# A nanobody against an ABM domain-containing protein

A proline, set in a loop between a helix and a strand, marked the binding site on the target, an ABM domain-containing protein from Alphaproteobacteria. Around it lay nonpolar and aromatic side chains, bordered by charged ones. The binder was a nanobody (VHH) modelled with all three of its CDR loops against this surface.

Target sequence: MSYAVWAEVPIKSEHFEAACEAVADIVVETRGEAGCHRFEPYRAADGSPTVLIHERWNDRAAFDFHHAQDYTRAVYRKYEDWLSGPVRIRELSDLSER

Starting nanobody: QLQLVETGGGLVKPGGSLRLSCVVSGFSFVDSMLAWVRQAPGKELEWVSSILIDIDLKYYEDSVKGRFTISTDNAKNTLYLQMSSLKPEDTAVYYCARTILETGEIDYWGQGTQVTVSS

This is the structural model for those sequences.
């Protein structure tokens, strides 16, 4: 009963490298959270200025706990001025249910 | 029944302030991404600001940054837009809108509230 999401965070091109660094800087602390099963940020190989994150949490409450952390909130304060459009979040189901 | 009801518009002088409110019902408020959009006479709809409520992620169109603040009162299922340093070009009908979390596209909006900034 884990909670898995794919997140897409579109960033203004001039801020993209800083946005990648900001999310990369919280990976270790995020993965250290008891409810975090997976926190894997990516950038697209084609160079699109979008931060992509594959996440897996014990449940929705673990997801919410992560978003309450000071280090996570600090990233969102930076992103407040850097976003080029709406964040997109898609909940995932495991293919093992095929 | 899904509803978004905007209030708080009015006539204000340049440099003035207004706070818009949007009361939401019929869907989960805290799980939503909501937006303010506006339409000036004869113009296309313009995105103003959005909030992903659960994680408190806010963002703004460049021309309103530093002047407008989006916020929520989750206990009242209410979205706000605090507007300050208003300019004549901010004159428009302002709509509260829900966006599809997967695509970012608007799927519902309210009736709108008129904001007029004039000497």
């Amino acid at each position: 009963m884990s909670y898995a999401v794919w997140a897409e965070v579109p960033i203004k091109s001039e801020h993209f490298e800083a946005a990648c660094e900001a999310v990369a800087d919280i990976v270790v602390e995020t993965r250290g959270e008891a409810g975090c099963h997976r926190f894997e940020p990516y950038r697209a190989a084609d160079g699109s200025p979008t931060v992509l994150i594959h996440e897996r949490w014990n449940d929705r409450a673990a997801f919410d706990f992560h978003h309450a952390q000071d280090y996570t909130r600090a990233v969102y304060r930076k992103y407040e001025d850097w976003l080029s459009g709406p964040v997109r979040i898609r909940e995932l189901s495991d293919l093992s249910e095929r | 029944q899904l509803q978004l009801v905007e209030t708080g518009g009015g006539l204000v002088k340049p440099g003035g302030s207004l706070r818009l409110s949007c009361v939401v019902s019929g869907f989960s408020f805290v799980d939503s991404m909501l937006a303010w959009v506006r339409q000036a006479p004869g113009k296309e709809l313009e995105w103003v600001s959005s909030i992903l409520i659960d994680i408190d992620l806010k963002y703004y169109e460049d021309s309103v940054k530093g002047r407008f603040t989006i916020s929520t009162d989750n206990a009242k299922n209410t979205l706000y837009l605090q507007m300050s340093s208003l300019k004549p070009e901010d004159t428009a009908v302002y709509y509260c809108a829900r966006t599809i979390l997967e695509t970012g596209e608007i799927d519902y909006w309210g009736q709108g509230t008129q904001v007029t900034v004039s000497s």

Every structure here was computed rather than measured, as was each verdict on whether a mutation helped, harmed or preserved binding. Numbering runs sequentially along each chain, without an antibody scheme. Each mutant was built on and compared with the baseline, the best design up to that point.

## 1. K58Y

Lys58, in the binder's CDR2, only grazed the target's Glu80. With tyrosine in its place, the mutant ranked far worse and could not be placed reliably on the target. So slight a contact hardly explained the loss, although a flexible, positive side chain may suit the nearby carboxylate better than a rigid ring.

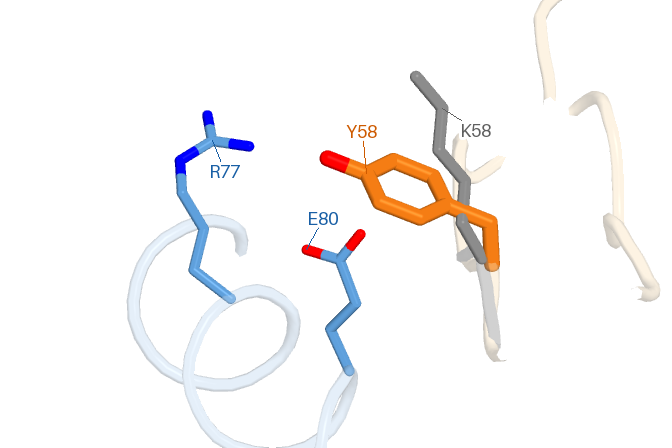
K58Y laid onto the earlier design's pose, with the old side chain gray, the new one orange, and target Arg77 and Glu80 blue. Only one of the repeated predictions is pictured each time, with dashes for its possible hydrogen bonds; the text goes by what most predictions agree on, which may be fewer bonds.

## 2. E102Y

In CDR3, Glu102 rested against the target's Arg90. Tyrosine here was predicted to be strongly deleterious, and no dependable complex emerged. Removing a negative charge beside the arginine was a plausible cause, though the original contact was not a salt bridge.

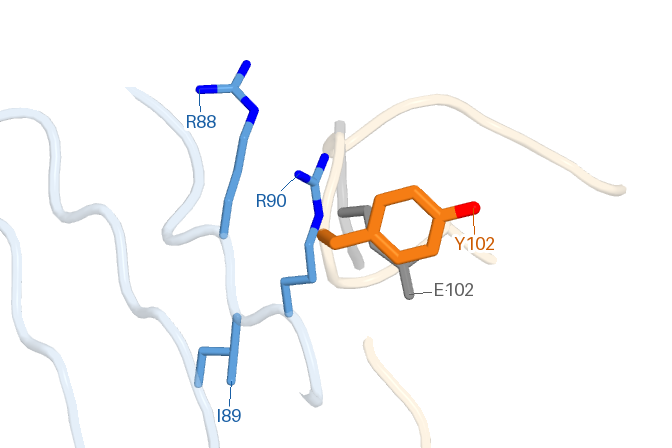
E102Y beside target Arg88, Ile89 and Arg90.

## 3. I55L+E102D

This mutant rearranged the branching of CDR2's Ile55, which touched target His67 and Tyr76, and shortened CDR3's Glu102 beside target Arg90. Predicted affinity fell sharply, leaving the binding geometry uncertain. Both mutations conserved chemical character, which suggested that shape or reach mattered, but the pair alone could not apportion the loss.

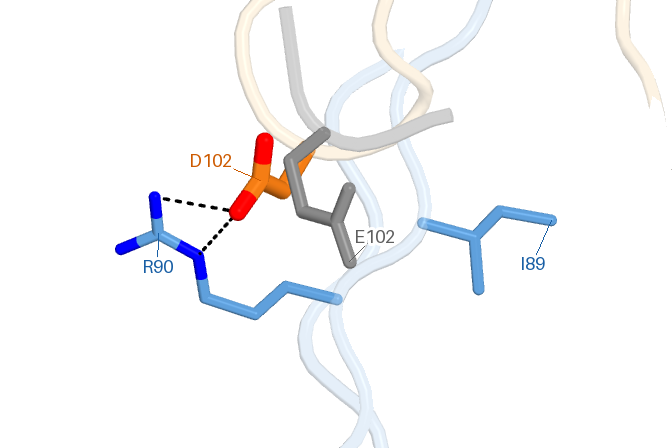
E102D with target Ile89 and Arg90.

## 4. I55L

Leucine now replaced the binder's Ile55, next to target His67 and Tyr76, with no accompanying mutation. The mutant ranked worse and lacked a trustworthy pose. Moving the branch outward probably spoiled the fit against those rings. The milder loss implied that E102D had added to the damage in the preceding pair.

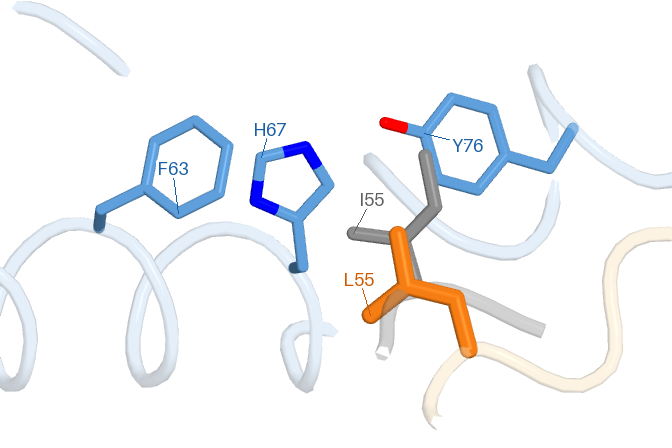
I55L among target Phe63, His67 and Tyr76.

## 5. Y59T+T103D

Tyr59 of CDR2 lay across the target loop at Leu83, Gly85 and Pro86, while Thr103 of CDR3 brushed target Arg88. With threonine and aspartate in their respective places, the nanobody was expected to be a weaker binder. Its contacts could not be assigned with confidence, and either the β-branched side chain or the added charge might have been responsible.

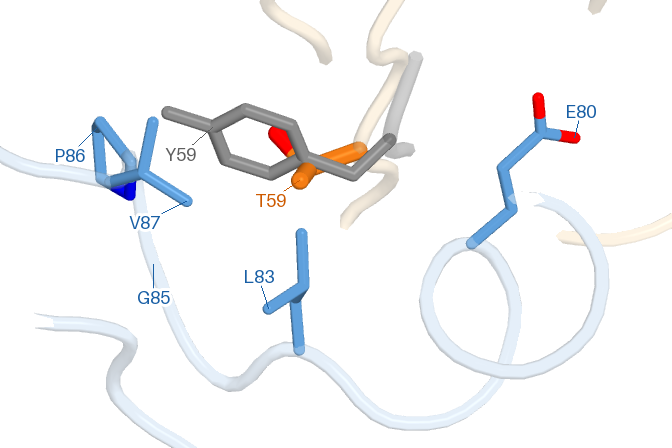
Y59T facing target Glu80, Leu83, Gly85, Pro86 and Val87.

## 6. D31E

Asp31 in CDR1 formed a salt bridge with the target's Arg60. Lengthening it to glutamate was predicted to be neutral, and the mutation was not kept. Glu31 made the same bridge, presumably because the flexible arginine could meet a carboxylate at either distance.

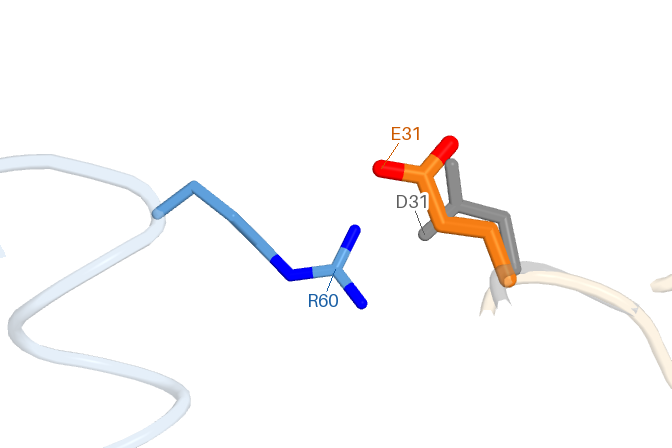
D31E and target Arg60.

## 7. K58N+Y59L

Neighbors in CDR2 changed together: Lys58, at the fringe of target Glu80, became asparagine, and Tyr59, over target Leu83, Gly85 and Pro86, became leucine. The combination ranked far worse, with no well-defined complex. Loss of the charge and altered shape against the loop were both possible causes.

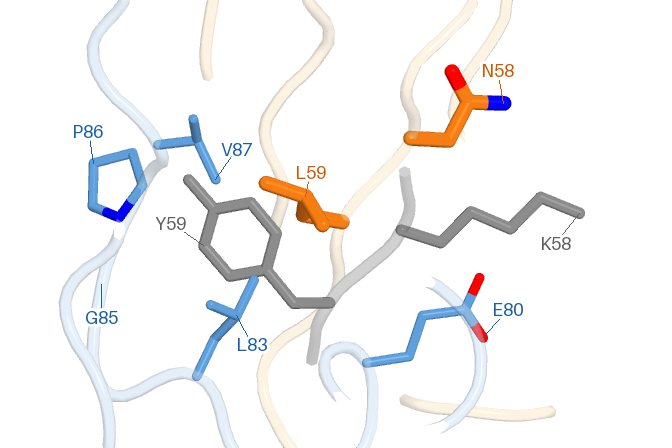
K58N+Y59L near target Glu80, Leu83, Gly85, Pro86 and Val87.

## 8. Y59L

Here the binder kept Lys58 and exchanged only Tyr59, the ring covering target Leu83, Gly85 and Pro86. Predicted affinity dropped steeply, and the pose was again unreliable. Y59L was therefore sufficient for a large loss, leaving the effect of K58N unresolved. Leucine's forked end may have sat awkwardly against the loop.

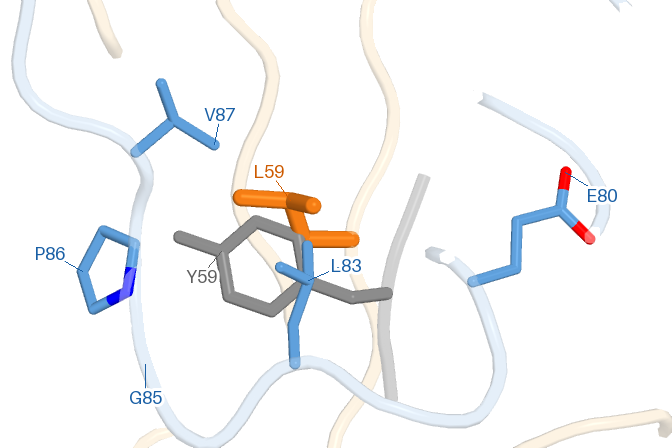
Y59L with target Glu80, Leu83, Gly85, Pro86 and Val87.

## 9. L101W

Leu101 of CDR3 met the target's Ile89 through both nonpolar contact and a hydrogen bond between their backbones. The tryptophan mutant was expected to be a much weaker binder, and its position on the target was unresolved. Backbone pairing requires close approach, which the bulky indole may have prevented.

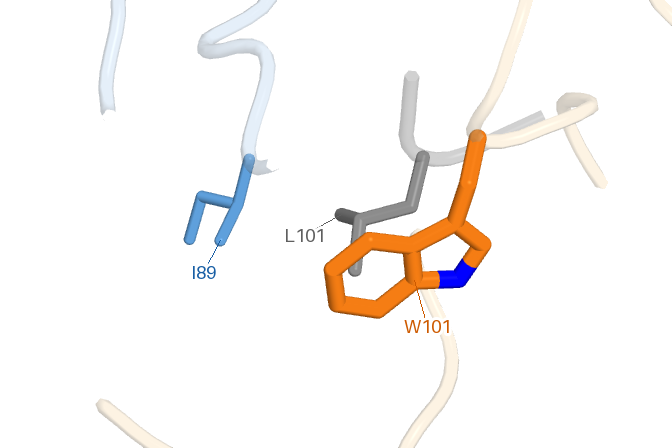
L101W laid onto the earlier design's pose, beside target Ile89.

## 10. E102D+T103N

Within CDR3, aspartate replaced Glu102, which leaned on target Arg90, and asparagine replaced Thr103, which skimmed target Arg88. The pair was predicted to be deleterious and gave no credible pose. A shorter reach toward Arg90 would agree with mutant 3, although this comparison did not separate the mutations.

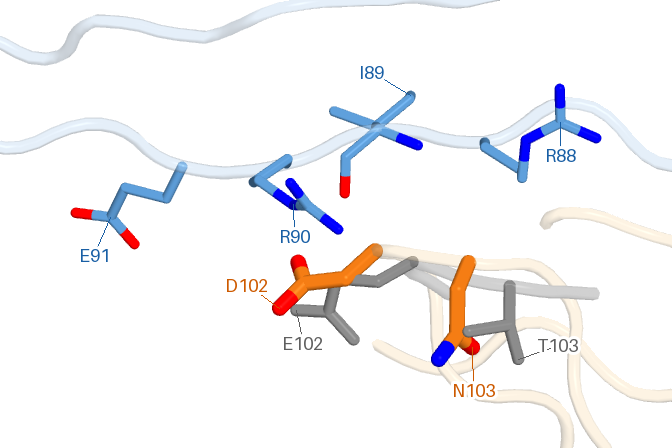
E102D+T103N alongside target Arg88, Ile89, Arg90 and Glu91.

## 11. L57V

Leu57 of CDR2 occupied a hydrophobic patch formed by target Tyr76, Leu83 and Val87. Substituting valine gave a mutant that ranked far worse, so the starting design remained the baseline. No reliable contacts could be read, but the shorter, β-branched side chain probably could not fill the patch as leucine had.

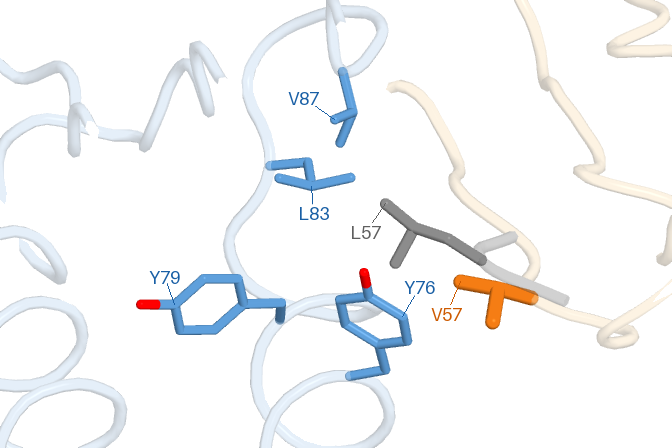
L57V amid target Tyr76, Tyr79, Leu83 and Val87.

## 12. M33Q+I55M

Glutamine replaced CDR1's Met33, which touched target Pro86, and methionine replaced CDR2's Ile55, which touched target His67 and Tyr76. Predicted affinity rose greatly, and this mutant became the baseline.

Gln33 retained the proline contact and added a hydrogen bond to the backbone of target Val87. Met55 still met His67 and Tyr76 but also reached target Phe63 and Ile89. Elsewhere, binder Leu52 took over from Leu57 in contacting target Val87, binder Asp56 formed a salt bridge with target Arg73, and binder Tyr59 met target Glu80. An amide able to pair with exposed backbone and an unbranched chain able to slip between rings were both plausible advantages, but neither was tested alone.

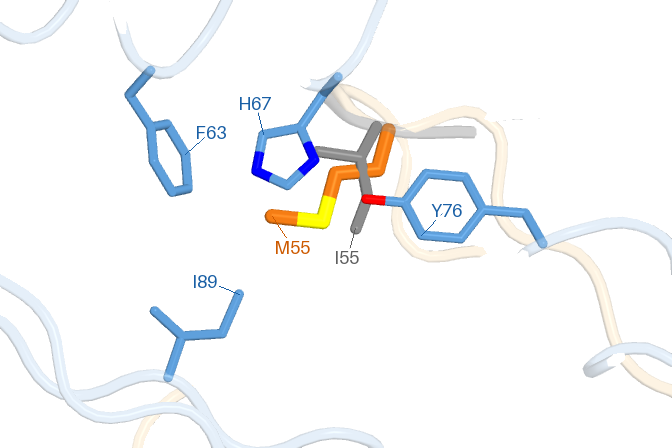
I55M with target Phe63, His67, Tyr76 and Ile89.

## 13. E102Y

On the baseline carrying M33Q+I55M, tyrosine was again substituted for binder Glu102, still adjacent to target Arg90. It ranked far worse. This time the complex was interpretable: Tyr102 lay against Arg90, but the binder's Leu101 lost its packing with target Ile89. Besides removing the charge, the ring apparently disturbed the neighboring part of CDR3.

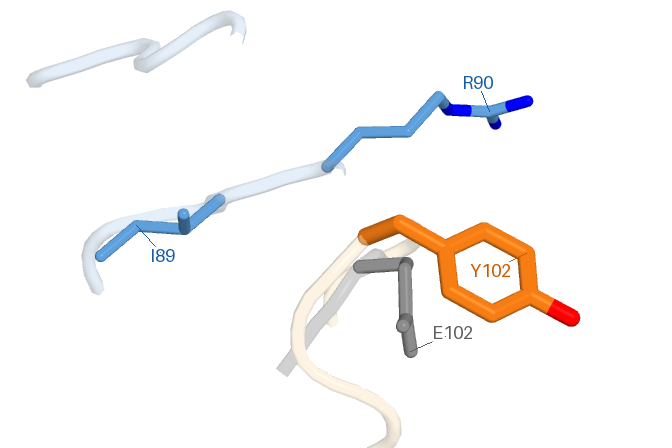
E102Y next to target Ile89 and Arg90.

## 14. Q33W

The binder's Gln33 sat against target Pro86 and hydrogen-bonded to the backbone of Val87. Tryptophan at this position was predicted to be severely deleterious, with no convincing binding mode. The indole was probably too large to reproduce the amide's approach to the backbone.

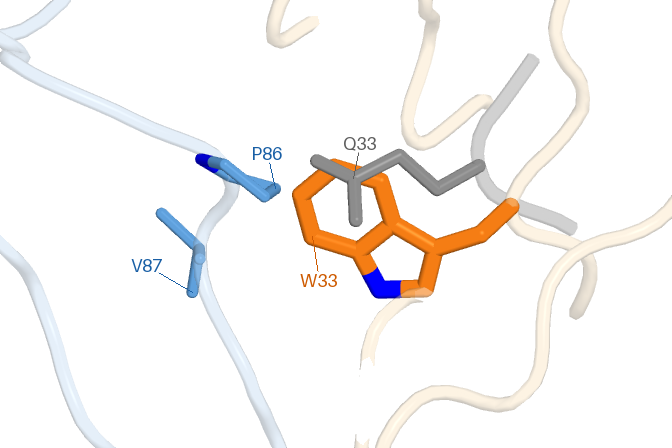
Q33W beside target Pro86 and Val87.

## 15. Q33F

Phenylalanine was next to replace binder Gln33, the partner of target Pro86 and the Val87 backbone. A much weaker binder was expected, and its orientation remained doubtful. Aromatic rings often stack well on proline, but this one could not supply the hydrogen bond and may have crowded a space that had admitted slender methionine and glutamine.

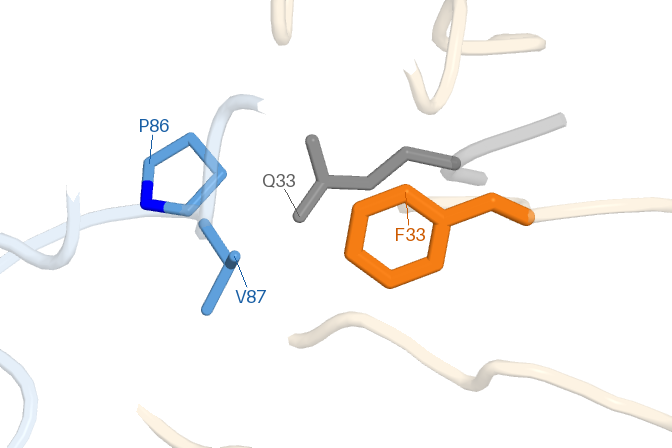
Q33F beside target Pro86 and Val87.

## 16. Y59A

Tyr59 of CDR2, by now touching target Glu80, Leu83, Gly85 and Pro86, was cut back to alanine. The mutant ranked far better, and Y59A joined the baseline.

Ala59 kept only the Leu83 contact, while the binder's framework Trp47 came against target Ser84, Gly85 and Pro86. The salt bridges from binder Asp31 and Asp54 to target Arg60 disappeared, as did the contact of binder Leu52 with target Val87. Removing the ring seemingly let the target loop settle onto Trp47. Leucine and threonine, tried on the earlier baseline, may have sacrificed tyrosine's fit without clearing enough room.

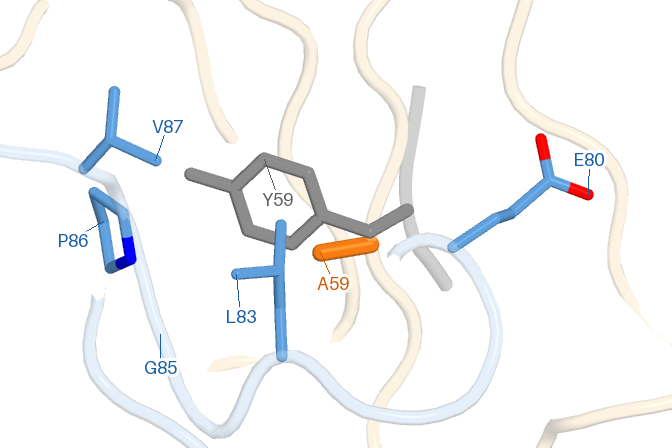
Y59A opposite target Glu80, Leu83, Gly85, Pro86 and Val87.

## 17. K58R

The binder's Lys58, now lying against target Glu80, was changed to arginine. Predicted affinity was essentially unchanged, and lysine was retained. Arg58 preserved that contact, although binder Met55 lost a backbone hydrogen bond to target Arg73 and binder Tyr60 no longer rested on Glu80. Either long, positive side chain appeared to suit this acidic neighbor.

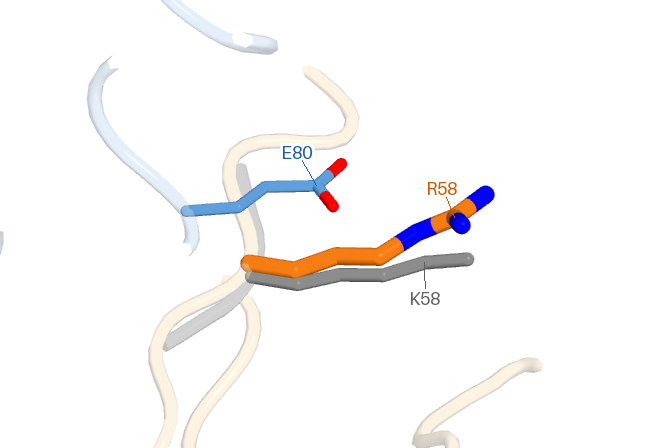
K58R and target Glu80.

## 18. L57W

Tryptophan was introduced at CDR2's Leu57, which contacted target Tyr76 and Leu83. The mutation was predicted to be highly deleterious. Yet Trp57 kept those partners and also reached target Val9, Tyr79 and Val87, while binder Asp54 and Asp56 formed salt bridges with target Arg60 and Arg73, respectively. These contacts did not explain the result, though accommodating so large a ring may have strained the interface.

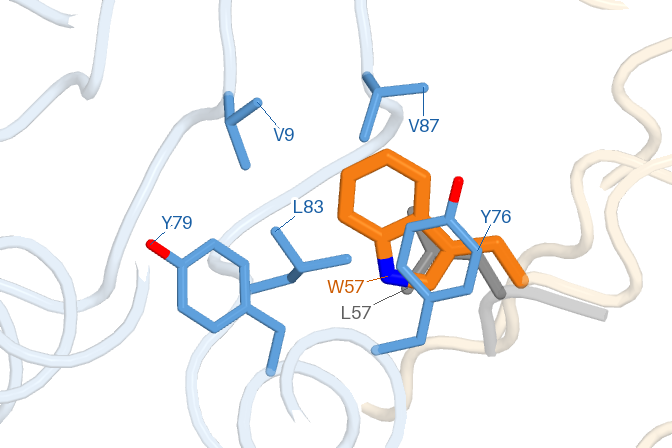
L57W among target Val9, Tyr76, Tyr79, Leu83 and Val87.

## 19. T103N

Thr103 of CDR3 made only glancing contact with target Arg88 and Arg90. The asparagine mutant ranked about level with the baseline and was not carried forward. Asn103 just reached Arg88, as might be expected of a peripheral position. This tolerance pointed to E102D as the likelier liability in mutant 10, although the baselines differed.

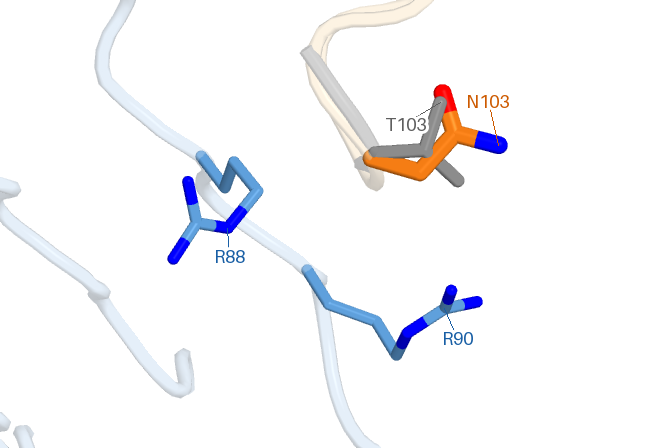
T103N near target Arg88 and Arg90.

## What the predictions favored

The best design was mutant 16, carrying M33Q+I55M+Y59A. It ranked far better than the starting nanobody, and its interface was modelled with confidence.

Final nanobody: QLQLVETGGGLVKPGGSLRLSCVVSGFSFVDSQLAWVRQAPGKELEWVSSILIDMDLKAYEDSVKGRFTISTDNAKNTLYLQMSSLKPEDTAVYYCARTILETGEIDYWGQGTQVTVSS

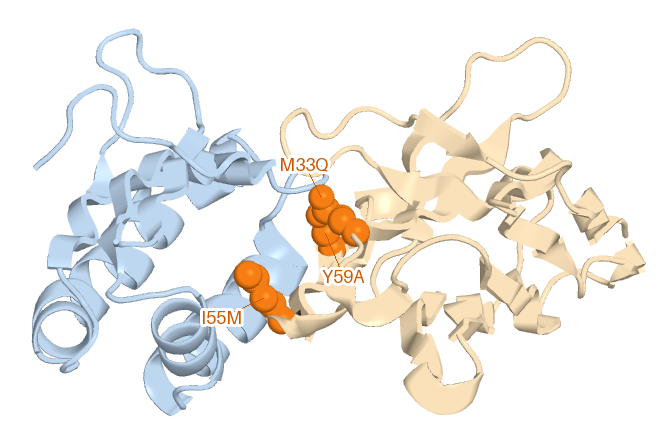
The whole final complex, with the target pale blue, the binder pale orange, and the side chains of M33Q+I55M+Y59A as orange spheres.

At the target loop around Pro86, the predictions favored a slender hydrogen-bonding side chain at binder position 33, where glutamine reached the Val87 backbone, and a very small one at 59, where alanine appeared to make way for framework Trp47. Against the target's aromatic and nonpolar residues, they favored flexible methionine at 55, whose benefit was seen only together with Gln33, and medium-sized leucine at 57.

Along the target strand, the preferred binder residues were Leu101, paired with the backbone of target Ile89, and Glu102, beside target Arg90. A long, positive side chain at 58 suited target Glu80, and framework Asp62 supplied a salt bridge to target Lys12. Binder positions 31 and 103 tolerated conservative changes, and the bridges to target Arg60 appeared dispensable.

The choices to avoid in the binder were aromatic replacements at 33, 57, 58, 101 and 102, shorter side chains at 57 and probably 102, and leucine at 55 or 59. Predicted affinity for this target depended more on matching each side chain's length and shape to its place than on adding bulk or contacts.